# Reshaping a minibinder for a class I SAM-dependent methyltransferase

The starting design is a 63-residue minibinder that lays two helices against a class I SAM-dependent methyltransferase.

Target sequence: MQTKQELENWYEQEDPWDYTITEDDIYRKHFYLTVLEDLDGTYERALDIGAGEGFITKDLPAKEIHAIELSDTAAKRLPENVKRVSTPIGKYDLVLVTGLLYSQYDHRAIAKMATDAASKHVCIGGIVDWLRPYVFGELIRSFEFPYREYLSAFKVYETRP

Starting binder: MKKNDKFDKKVLKFLKRLLKRFPKYFESNESSFDTFLDHLRILIKAAERLLEYPNRSESKRKK

Predicted complex (target, then binder):
Amino acid sequence: MQTKQELENWYEQEDPWDYTITEDDIYRKHFYLTVLEDLDGTYERALDIGAGEGFITKDLPAKEIHAIELSDTAAKRLPENVKRVSTPIGKYDLVLVTGLLYSQYDHRAIAKMATDAASKHVCIGGIVDWLRPYVFGELIRSFEFPYREYLSAFKVYETRP
Amino acid sequence: MKKNDKFDKKVLKFLKRLLKRFPKYFESNESSFDTFLDHLRILIKAAERLLEYPNRSESKRKK
């Protein structure tokens, strides 16, 4: 629970409703989904670690979508096709971790959770300059794109059983 | 061509912002031409989806 209290305070103090979904956010979502489509990605079970309000999560190309989100405020907004879980339940052939492998979070615990939960692909997204350099198997796709005033990355790893 | 001109201007403004950052983005990342083209292809496909996204309710709607 190292970051749960801080995440709850952040969402409540910042009030997520004050954030506007911008064209950059919509583009980032479409970038992720385009990469997954280009991988011929049709997944059985996806896990989104740190799903927030589920803006990207709800449209992942998976038959079953689970989300881990510590903020109750954010999770209240998860769409009905997304099941909130407190911990991974079994294995997922798609695990998504975006915006969390940064120094201010328990990035080691998050990376271990992703490693343990994944059976095929682990997708990592985040600001290039902030992203901790974890490896989740063979790097099979690696992209960078403009996002707000930053350069953002999206990387896909293929796990080894 | 007969699309919403107001919407097209918004998307065009976004694409201009993206292209303004384009040279900086690729200057540090160039290792092969094929890698660059693959990257560009994904960027363009994602931008095309932005043009399709704006309002699913609008595409279905109309009274």
């Amino acid at each position: 629970m190292q970051t749960k209290q801080e995440l709850e305070n952040w969402y409540e103090q910042e009030d997520p409703w004050d954030y506007t979904i911008t064209e950059d956010d919509i583009y980032r979502k479409h970038f992720y989904l385009t990469v997954l489509e280009d991988l011929d990605g049709t997944y059985e079970r996806a896990l989104d670690i740190g799903a927030g309000e589920g803006f990207i999560t709800k449209d992942l190309p998976a038959k079953e979508i689970h989300a881990i989100e510590l903020s109750d405020t954010a999770a209240k907004r998860l769409p009905e096709n997304v099941k909130r879980v407190s911990t991974p339940i079994g294995k997922y052939d798609l695990v998504l971790v975006t915006g969390l492998l940064y120094s201010q979070y328990d990035h080691r615990a998050i990376a271990k959770m992703a490693t343990d939960a994944a059976s095929k692909h682990v997708c990592i997204g985040g600001i290039v300059d902030w992203l901790r350099p974890y490896v989740f198997g063979e790097l099979i796709r690696s992209f960078e794109f403009p996002y707000r005033e930053y350069l953002s990355a999206f990387k896909v790893y293929e796990t080894r059983p | 061509m007969k699309k919403n001109d107001k919407f097209d201007k918004k998307v065009l403004k976004f694409l201009k912002r993206l292209l303004k950052r384009f040279p900086k983005y690729f200057e540090s990342n160039e290792s092969s031409f094929d890698t660059f083209l693959d990257h560009l292809r994904i960027l363009i496909k994602a931008a095309e989806r932005l043009l399709e996204y704006p309002n699913r309710s609008e595409s279905k709607r109309k009274k």

On the binder's first helix, F14 and L18 rest against target Y27, while R21 and Y25 reach a strand and loop spanning target E144 to L151. On the second, I42, L43 and A46 gather around target F31, and R49, L50 and Y53 continue along the same target helix near I26 and H30.

All structures and binding effects here are computed, not measured. Each step applies swaps to the best design so far, called the parent.

## Step 1: N29T and A46E

Introducing N29T and A46E lowers predicted affinity. Binder N29 only grazes target E144, but A46 sits against target Y27 and F31, an awkward place for a charge. Glutamate is the likelier culprit, though the variant has no reliable pose to inspect.

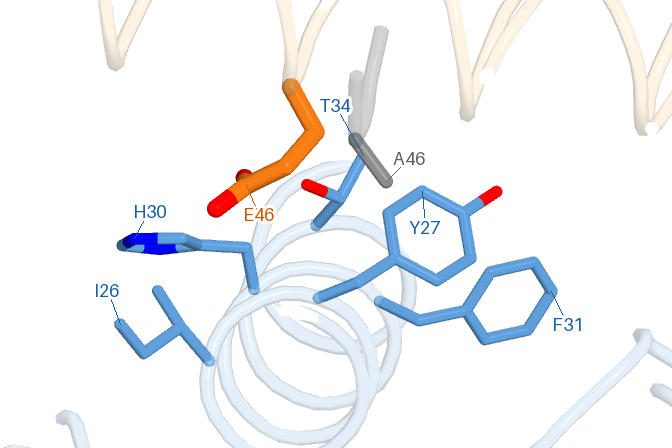
A46E laid onto the parent's pose, with the old side chain in gray, the new in orange, and target residues including Y27 and F31 in blue. Here and below, any dashes link polar atoms that lie close in one sampled model; the text goes by what most predictions agree on, which may be fewer bonds.

## Step 2: Y25L and I42F

The Y25L, I42F variant is predicted to be affinity-lowering. Binder Y25 lies against target E144 and L151, and I42 nestles among target F31, T34, D38 and F143. A phenyl ring may crowd that site, but the pose is uncertain and either swap could be responsible.

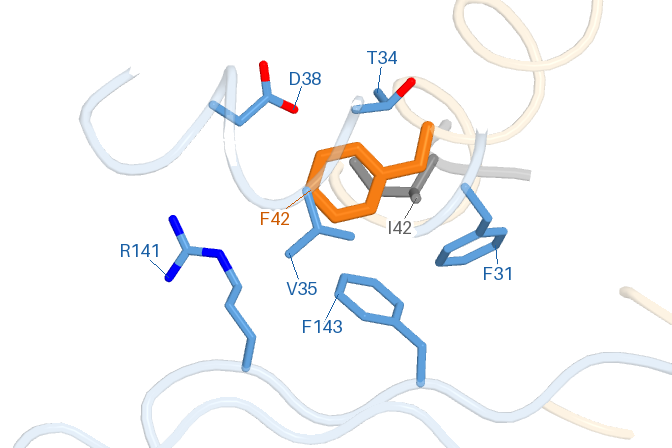
I42F among target F31, T34, D38 and F143.

## Step 3: R41E

Carrying R41E, the binder is expected to be weaker than the parent. Binder R41 forms a salt bridge with target D38, while sitting near the like charge of target R141. No dependable pose emerges, but reversing the charge plausibly turns attraction to target D38 into repulsion.

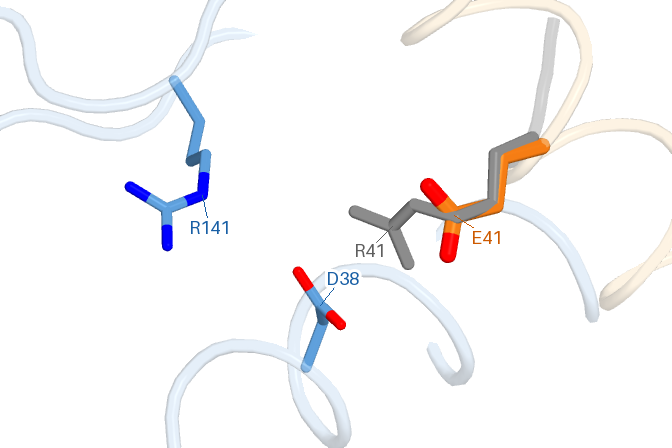
R41E beside target D38 and R141.

## Step 4: F14H, R21H, H39S and R49L

After F14H, R21H, H39S and R49L, predicted affinity is reduced. The original residues span the interface: F14 meets target Y27, R21 and H39 hydrogen-bond to the target's backbone, and R49 pairs with target E37. The variant cannot be placed confidently, and no one swap can be blamed.

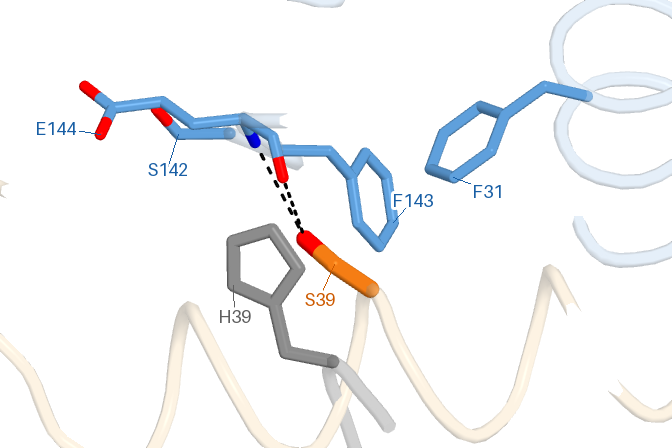
H39S near target F31, F143 and E144.

## Step 5: F14Y, R49H and L50I

In the F14Y, R49H, L50I variant, the binder's modelled hold is weaker. The swaps add a hydroxyl near target E23 and D24, remove the arginine paired with target E37, and reshape the side chain touching target I26. Without a trustworthy pose, the cause stays open.

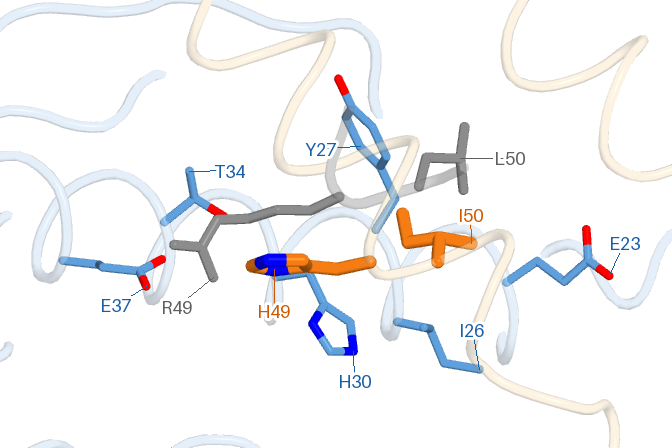
R49H and L50I along target I26, H30, T34 and E37.

## Step 6: A46R and Y53F

Introducing A46R and Y53F decreases computed affinity. Binder Y53, beside target I26 and H30, loses only its hydroxyl. A46 becomes long and charged where it faces target Y27 and F31, which seems the greater disruption, although the new pose is unresolved.

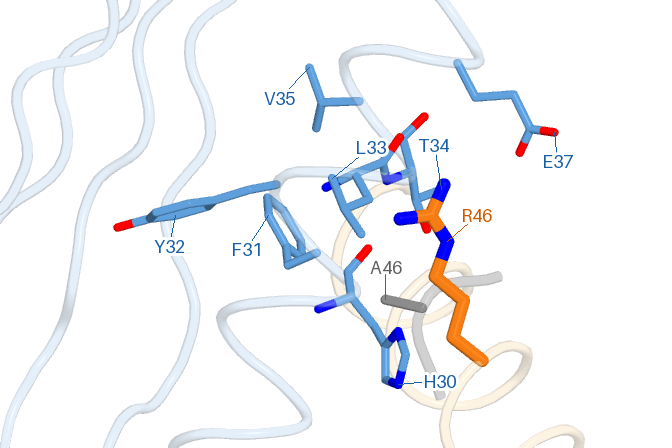
A46R laid onto the parent's pose, near target H30, F31 and T34.

## Step 7: A46V

The A46V variant is predicted to roughly preserve affinity, so the starting design remains the parent. Alanine touches target Y27 and F31, whereas valine touches target F31 and T34. As the pose shifts, binder I42 gains target V35 and binder H39 loses its hydrogen bond to the backbone of target E144. A little more nonpolar bulk seems tolerable.

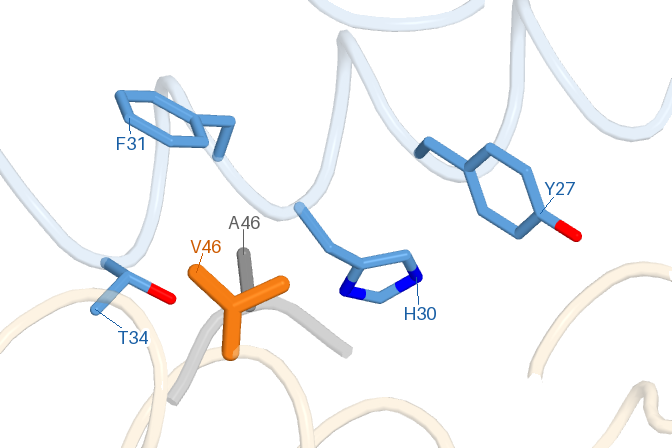
A46V with target Y27, H30, F31 and T34.

## Step 8: R17K, Y25R, H39S and A47S

Carrying R17K, Y25R, H39S and A47S, the binder is predicted to be stronger, and it becomes the parent. Position 17 trades a salt bridge with target D24 for contact with target P146 and a hydrogen bond to the backbone of target R148. R25 keeps tyrosine's contacts and adds a salt bridge to target E144. S39 gives up histidine's packing but still bonds to that glutamate's backbone, and S47 turns a glancing contact with target Y27 into a hydrogen bond.

The pose shifts too, bringing binder S31 to target E144 and binder T35 to target F143. The network around E144 may explain the gain, but no swap is isolated.

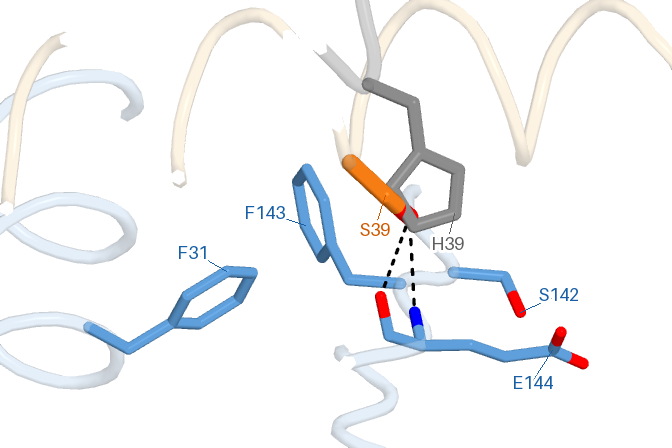
H39S beside target S142, F143 and E144.

## Step 9: R25K and R49L

After R25K and R49L, predicted affinity is sharply reduced. In this parent, R49 only brushes the target, while R25 lies against target L151 and pairs with target E144. Lysine keeps the charge but may lack arginine's reach and bonding geometry. With no reliable pose, R49L cannot be cleared either.

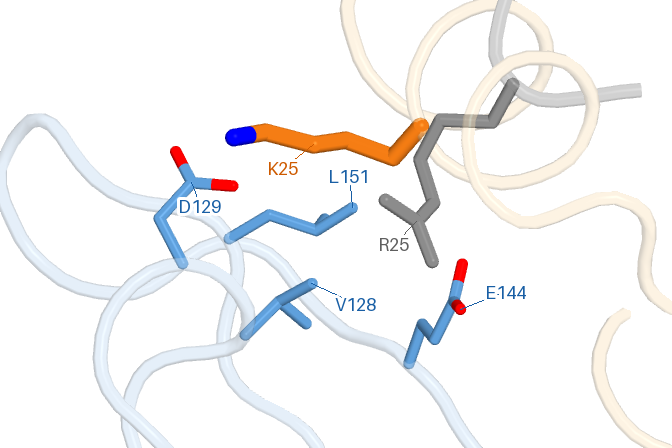
R25K laid onto the parent's pose, near target V128, E144 and L151.

## Step 10: K10V, L18H, R49E and L50A

In the K10V, L18H, R49E, L50A variant, the modelled hold is far weaker. The swaps remove a salt bridge to target E23, put a polar ring by target P146, bring an acid near target E37, and trim the leucine covering target Y27 and H30. Several could hurt, and no convincing pose distinguishes them.

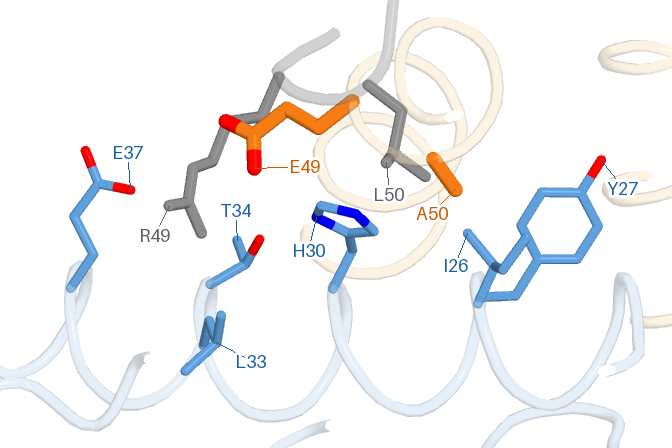
L50A and R49E facing target Y27, H30 and E37.

## Step 11: K10Q and F14H

Introducing K10Q and F14H increases predicted affinity, and both carry forward. Q10 gives up the salt bridge to target E23, while H14 keeps phenylalanine's contacts with target Y27 and P146. Elsewhere, binder R25 reaches target V128, A46 regains target F31, and L50 exchanges target H30 for I26. The local contacts don't explain the gain, so this wider repacking may matter. Like H39S, F14H was also in the losing set of step 4: a group's result says little about each member.

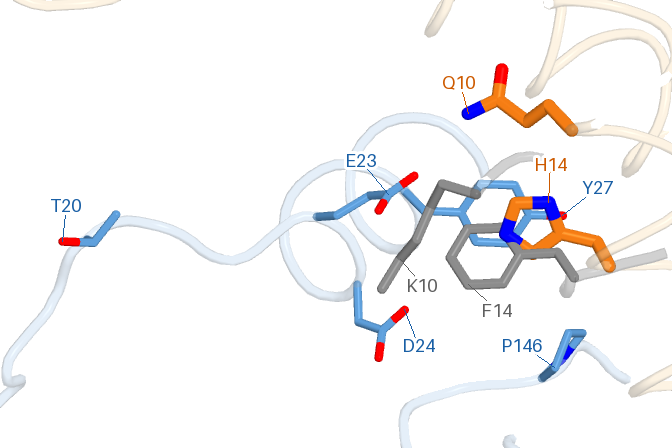
F14H and K10Q with target E23, Y27 and P146.

## Step 12: H14L, S31I, D38Y and E58D

The H14L, S31I, D38Y, E58D variant is predicted to lower affinity greatly. Isoleucine cannot keep S31's side-chain hydrogen bonding to target E144, and tyrosine cannot keep binder D38's salt bridge with target R141. The ring against target Y27 also goes, while binder E58 has little contact to lose. The pose is uncertain, leaving several suspects.

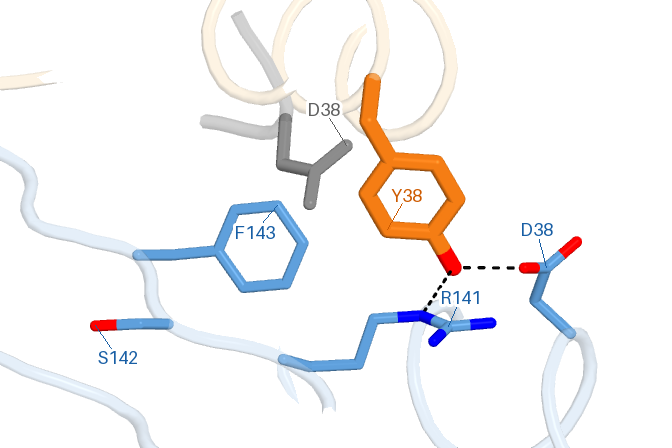
Binder swap D38Y near target D38, R141 and F143.

## Step 13: R21L, R41Y and R49H

Carrying R21L, R41Y and R49H, the binder is expected to be stronger, and it takes over as parent. L21 loses arginine's polar links to target D129 and E149 but stays against target Y150 and L151. Y41 sheds both the salt bridge to target D38 and the like-charge encounter with target R141. H49 leaves target T34 and E37, hydrogen-bonding to target H30 and touching target L33.

These three salt bridges appear dispensable. That suggests the trouble in step 3 comes from adding an acid, more than from losing arginine.

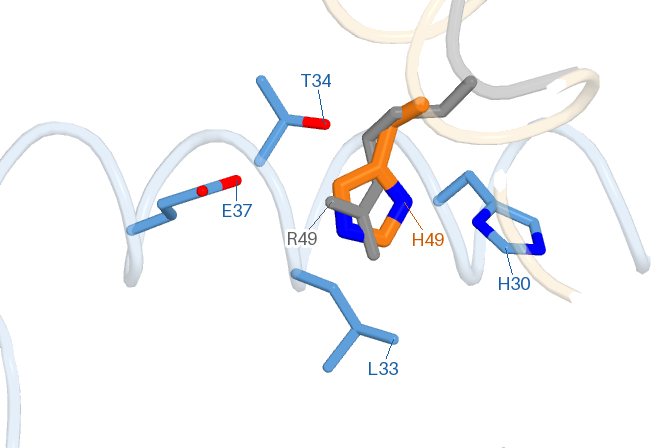
R49H among target H30, L33, T34 and E37.

## Step 14: Y53W

After Y53W, predicted affinity is improved, and the swap is kept. Tyrosine touches target H30 and D59 and hydrogen-bonds to the latter. Tryptophan loses that bond but keeps both neighbours and extends to target L33. Binder H49 also gains a hydrogen bond to target E37, while binder K45 loses a salt bridge to target D38. Here one swap earns the credit, probably because the larger ring covers more surface.

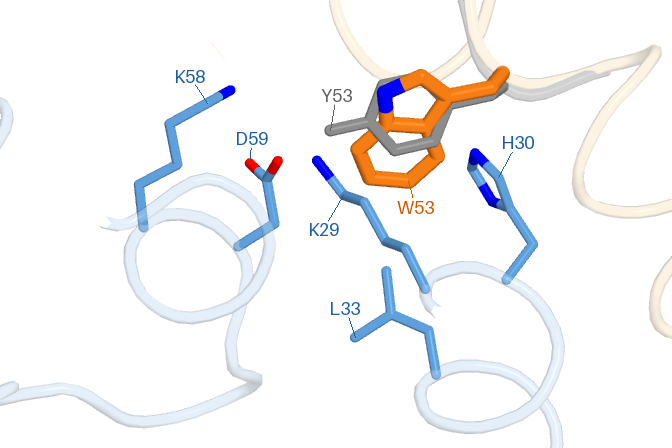
Y53W against target H30, L33 and D59.

## Step 15: Q10R, L18Q and L50S

In the Q10R, L18Q, L50S variant, the computed hold is much weaker. R10 gains a salt bridge to target E23, and Q18 bonds to the backbone of target E144 while staying on target P146. But S50 retains only target H30, losing I26 and Y27, and binder L43 loses its backbone hydrogen bond to target Y27. The new polar links apparently cannot repay those losses.

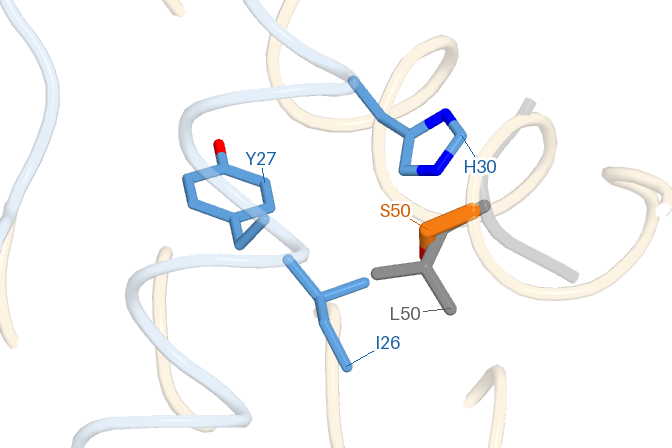
L50S beside target I26, Y27 and H30.

## Step 16: Q10R, L15I and L50S

Introducing Q10R, L15I and L50S greatly decreases predicted affinity. R10 again pairs with target E23, and binder position 15 makes no lasting target contact before or after. S50 keeps target I26 and H30 but loses Y27, while binder H49 trades hydrogen bonds with target H30 and E37 for one with T34. Losing leucine's bulk may unsettle this patch.

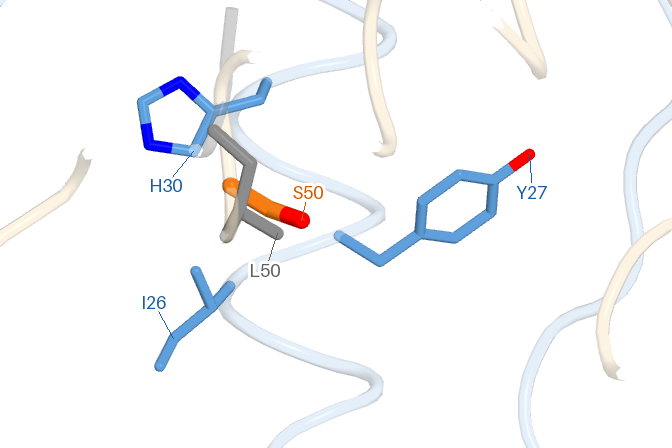
L50S with target I26, Y27 and H30.

## Step 17: Q10R, L21H and L50S

The Q10R, L21H, L50S variant is predicted to be strongly affinity-lowering. R10 pairs with target E23, but H21 loses target Y150, S50 loses target I26 and Y27, and binder L18 slips off target P146. Lost packing between position 50 and target Y27 is a plausible common cause in steps 15 to 17, though Q10R is present each time too.

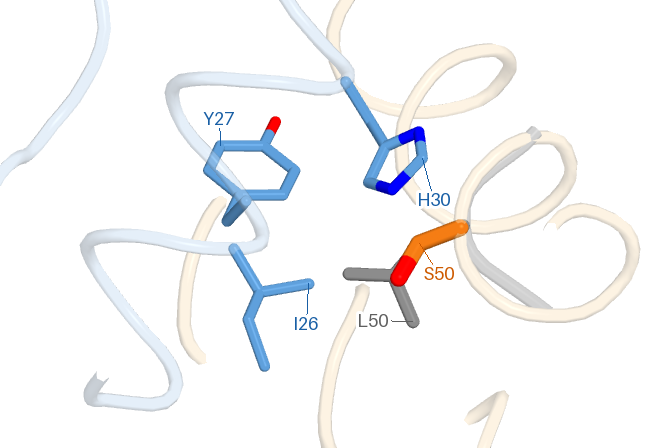
L50S facing target I26, Y27 and H30.

## Step 18: H14V, L18V, T35H and L43F

Carrying H14V, L18V, T35H and L43F, the binder is expected to be far weaker than the parent. Both valines shorten side chains resting on target P146. The other swaps add bulk, at 35 by target F143 and E144 and at 43 by target Y27. Gaps and crowding are both possible, but no reliable pose confirms either.

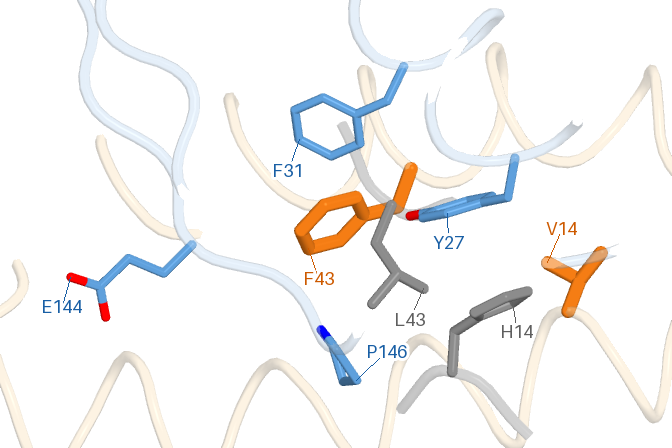
L43F and H14V near target Y27, F31 and P146.

## Step 19: R25K, S31V and W53F

After R25K, S31V and W53F, predicted affinity is greatly reduced. K25 still touches target V128 and L151 but loses the salt bridge to target E144, and V31 loses serine's hydrogen bond to the same residue. F53 keeps target H30 while letting go of L33 and D59. The binder seems to loosen at both ends of the interface.

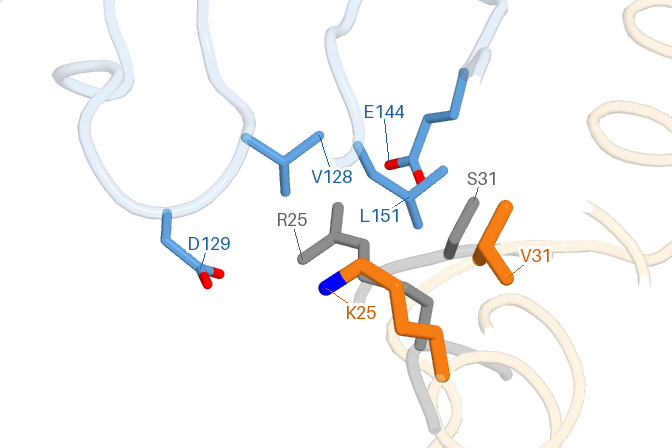
R25K and S31V around target V128, E144 and L151.

## The final design

The best design comes from step 14 and is predicted to bind far better than the start, with a confidently modelled interface. It carries K10Q, F14H, R17K, R21L, Y25R, H39S, R41Y, A47S, R49H and Y53W.

Final binder: MKKNDKFDKQVLKHLKKLLKLFPKRFESNESSFDTFLDSLYILIKASEHLLEWPNRSESKRKK

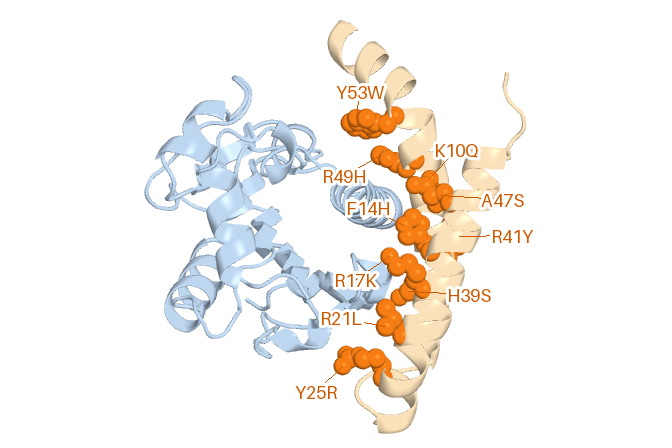
The final complex, with the target in pale blue, the binder in pale orange, and side chains that differ from the start as orange spheres.

## What this target wants

Along the target helix bearing Y27, H30 and F31, the predictions favor close, mostly nonpolar packing from the binder: isoleucine at 42, a small alanine or valine at 46, and leucines at 43 and 50. Histidine at 49 supplies hydrogen bonds, and a broad tryptophan at 53 is the only gain traced to a single swap.

Around target E144, they favor polar partners: arginine at binder position 25 and small serines at 31 and 39. Nearby, binder H14, K17 and L18 cover target P146, and L21 covers target Y150 and L151.

They argue against an acid at binder position 41 and, less certainly because the swaps came in groups, against charge at 46, a small residue at 50, lysine at 25, nonpolar residues at 31 and phenylalanine at 53. Above all, they favor preserving the packing and the network around target E144 over collecting extra salt bridges elsewhere.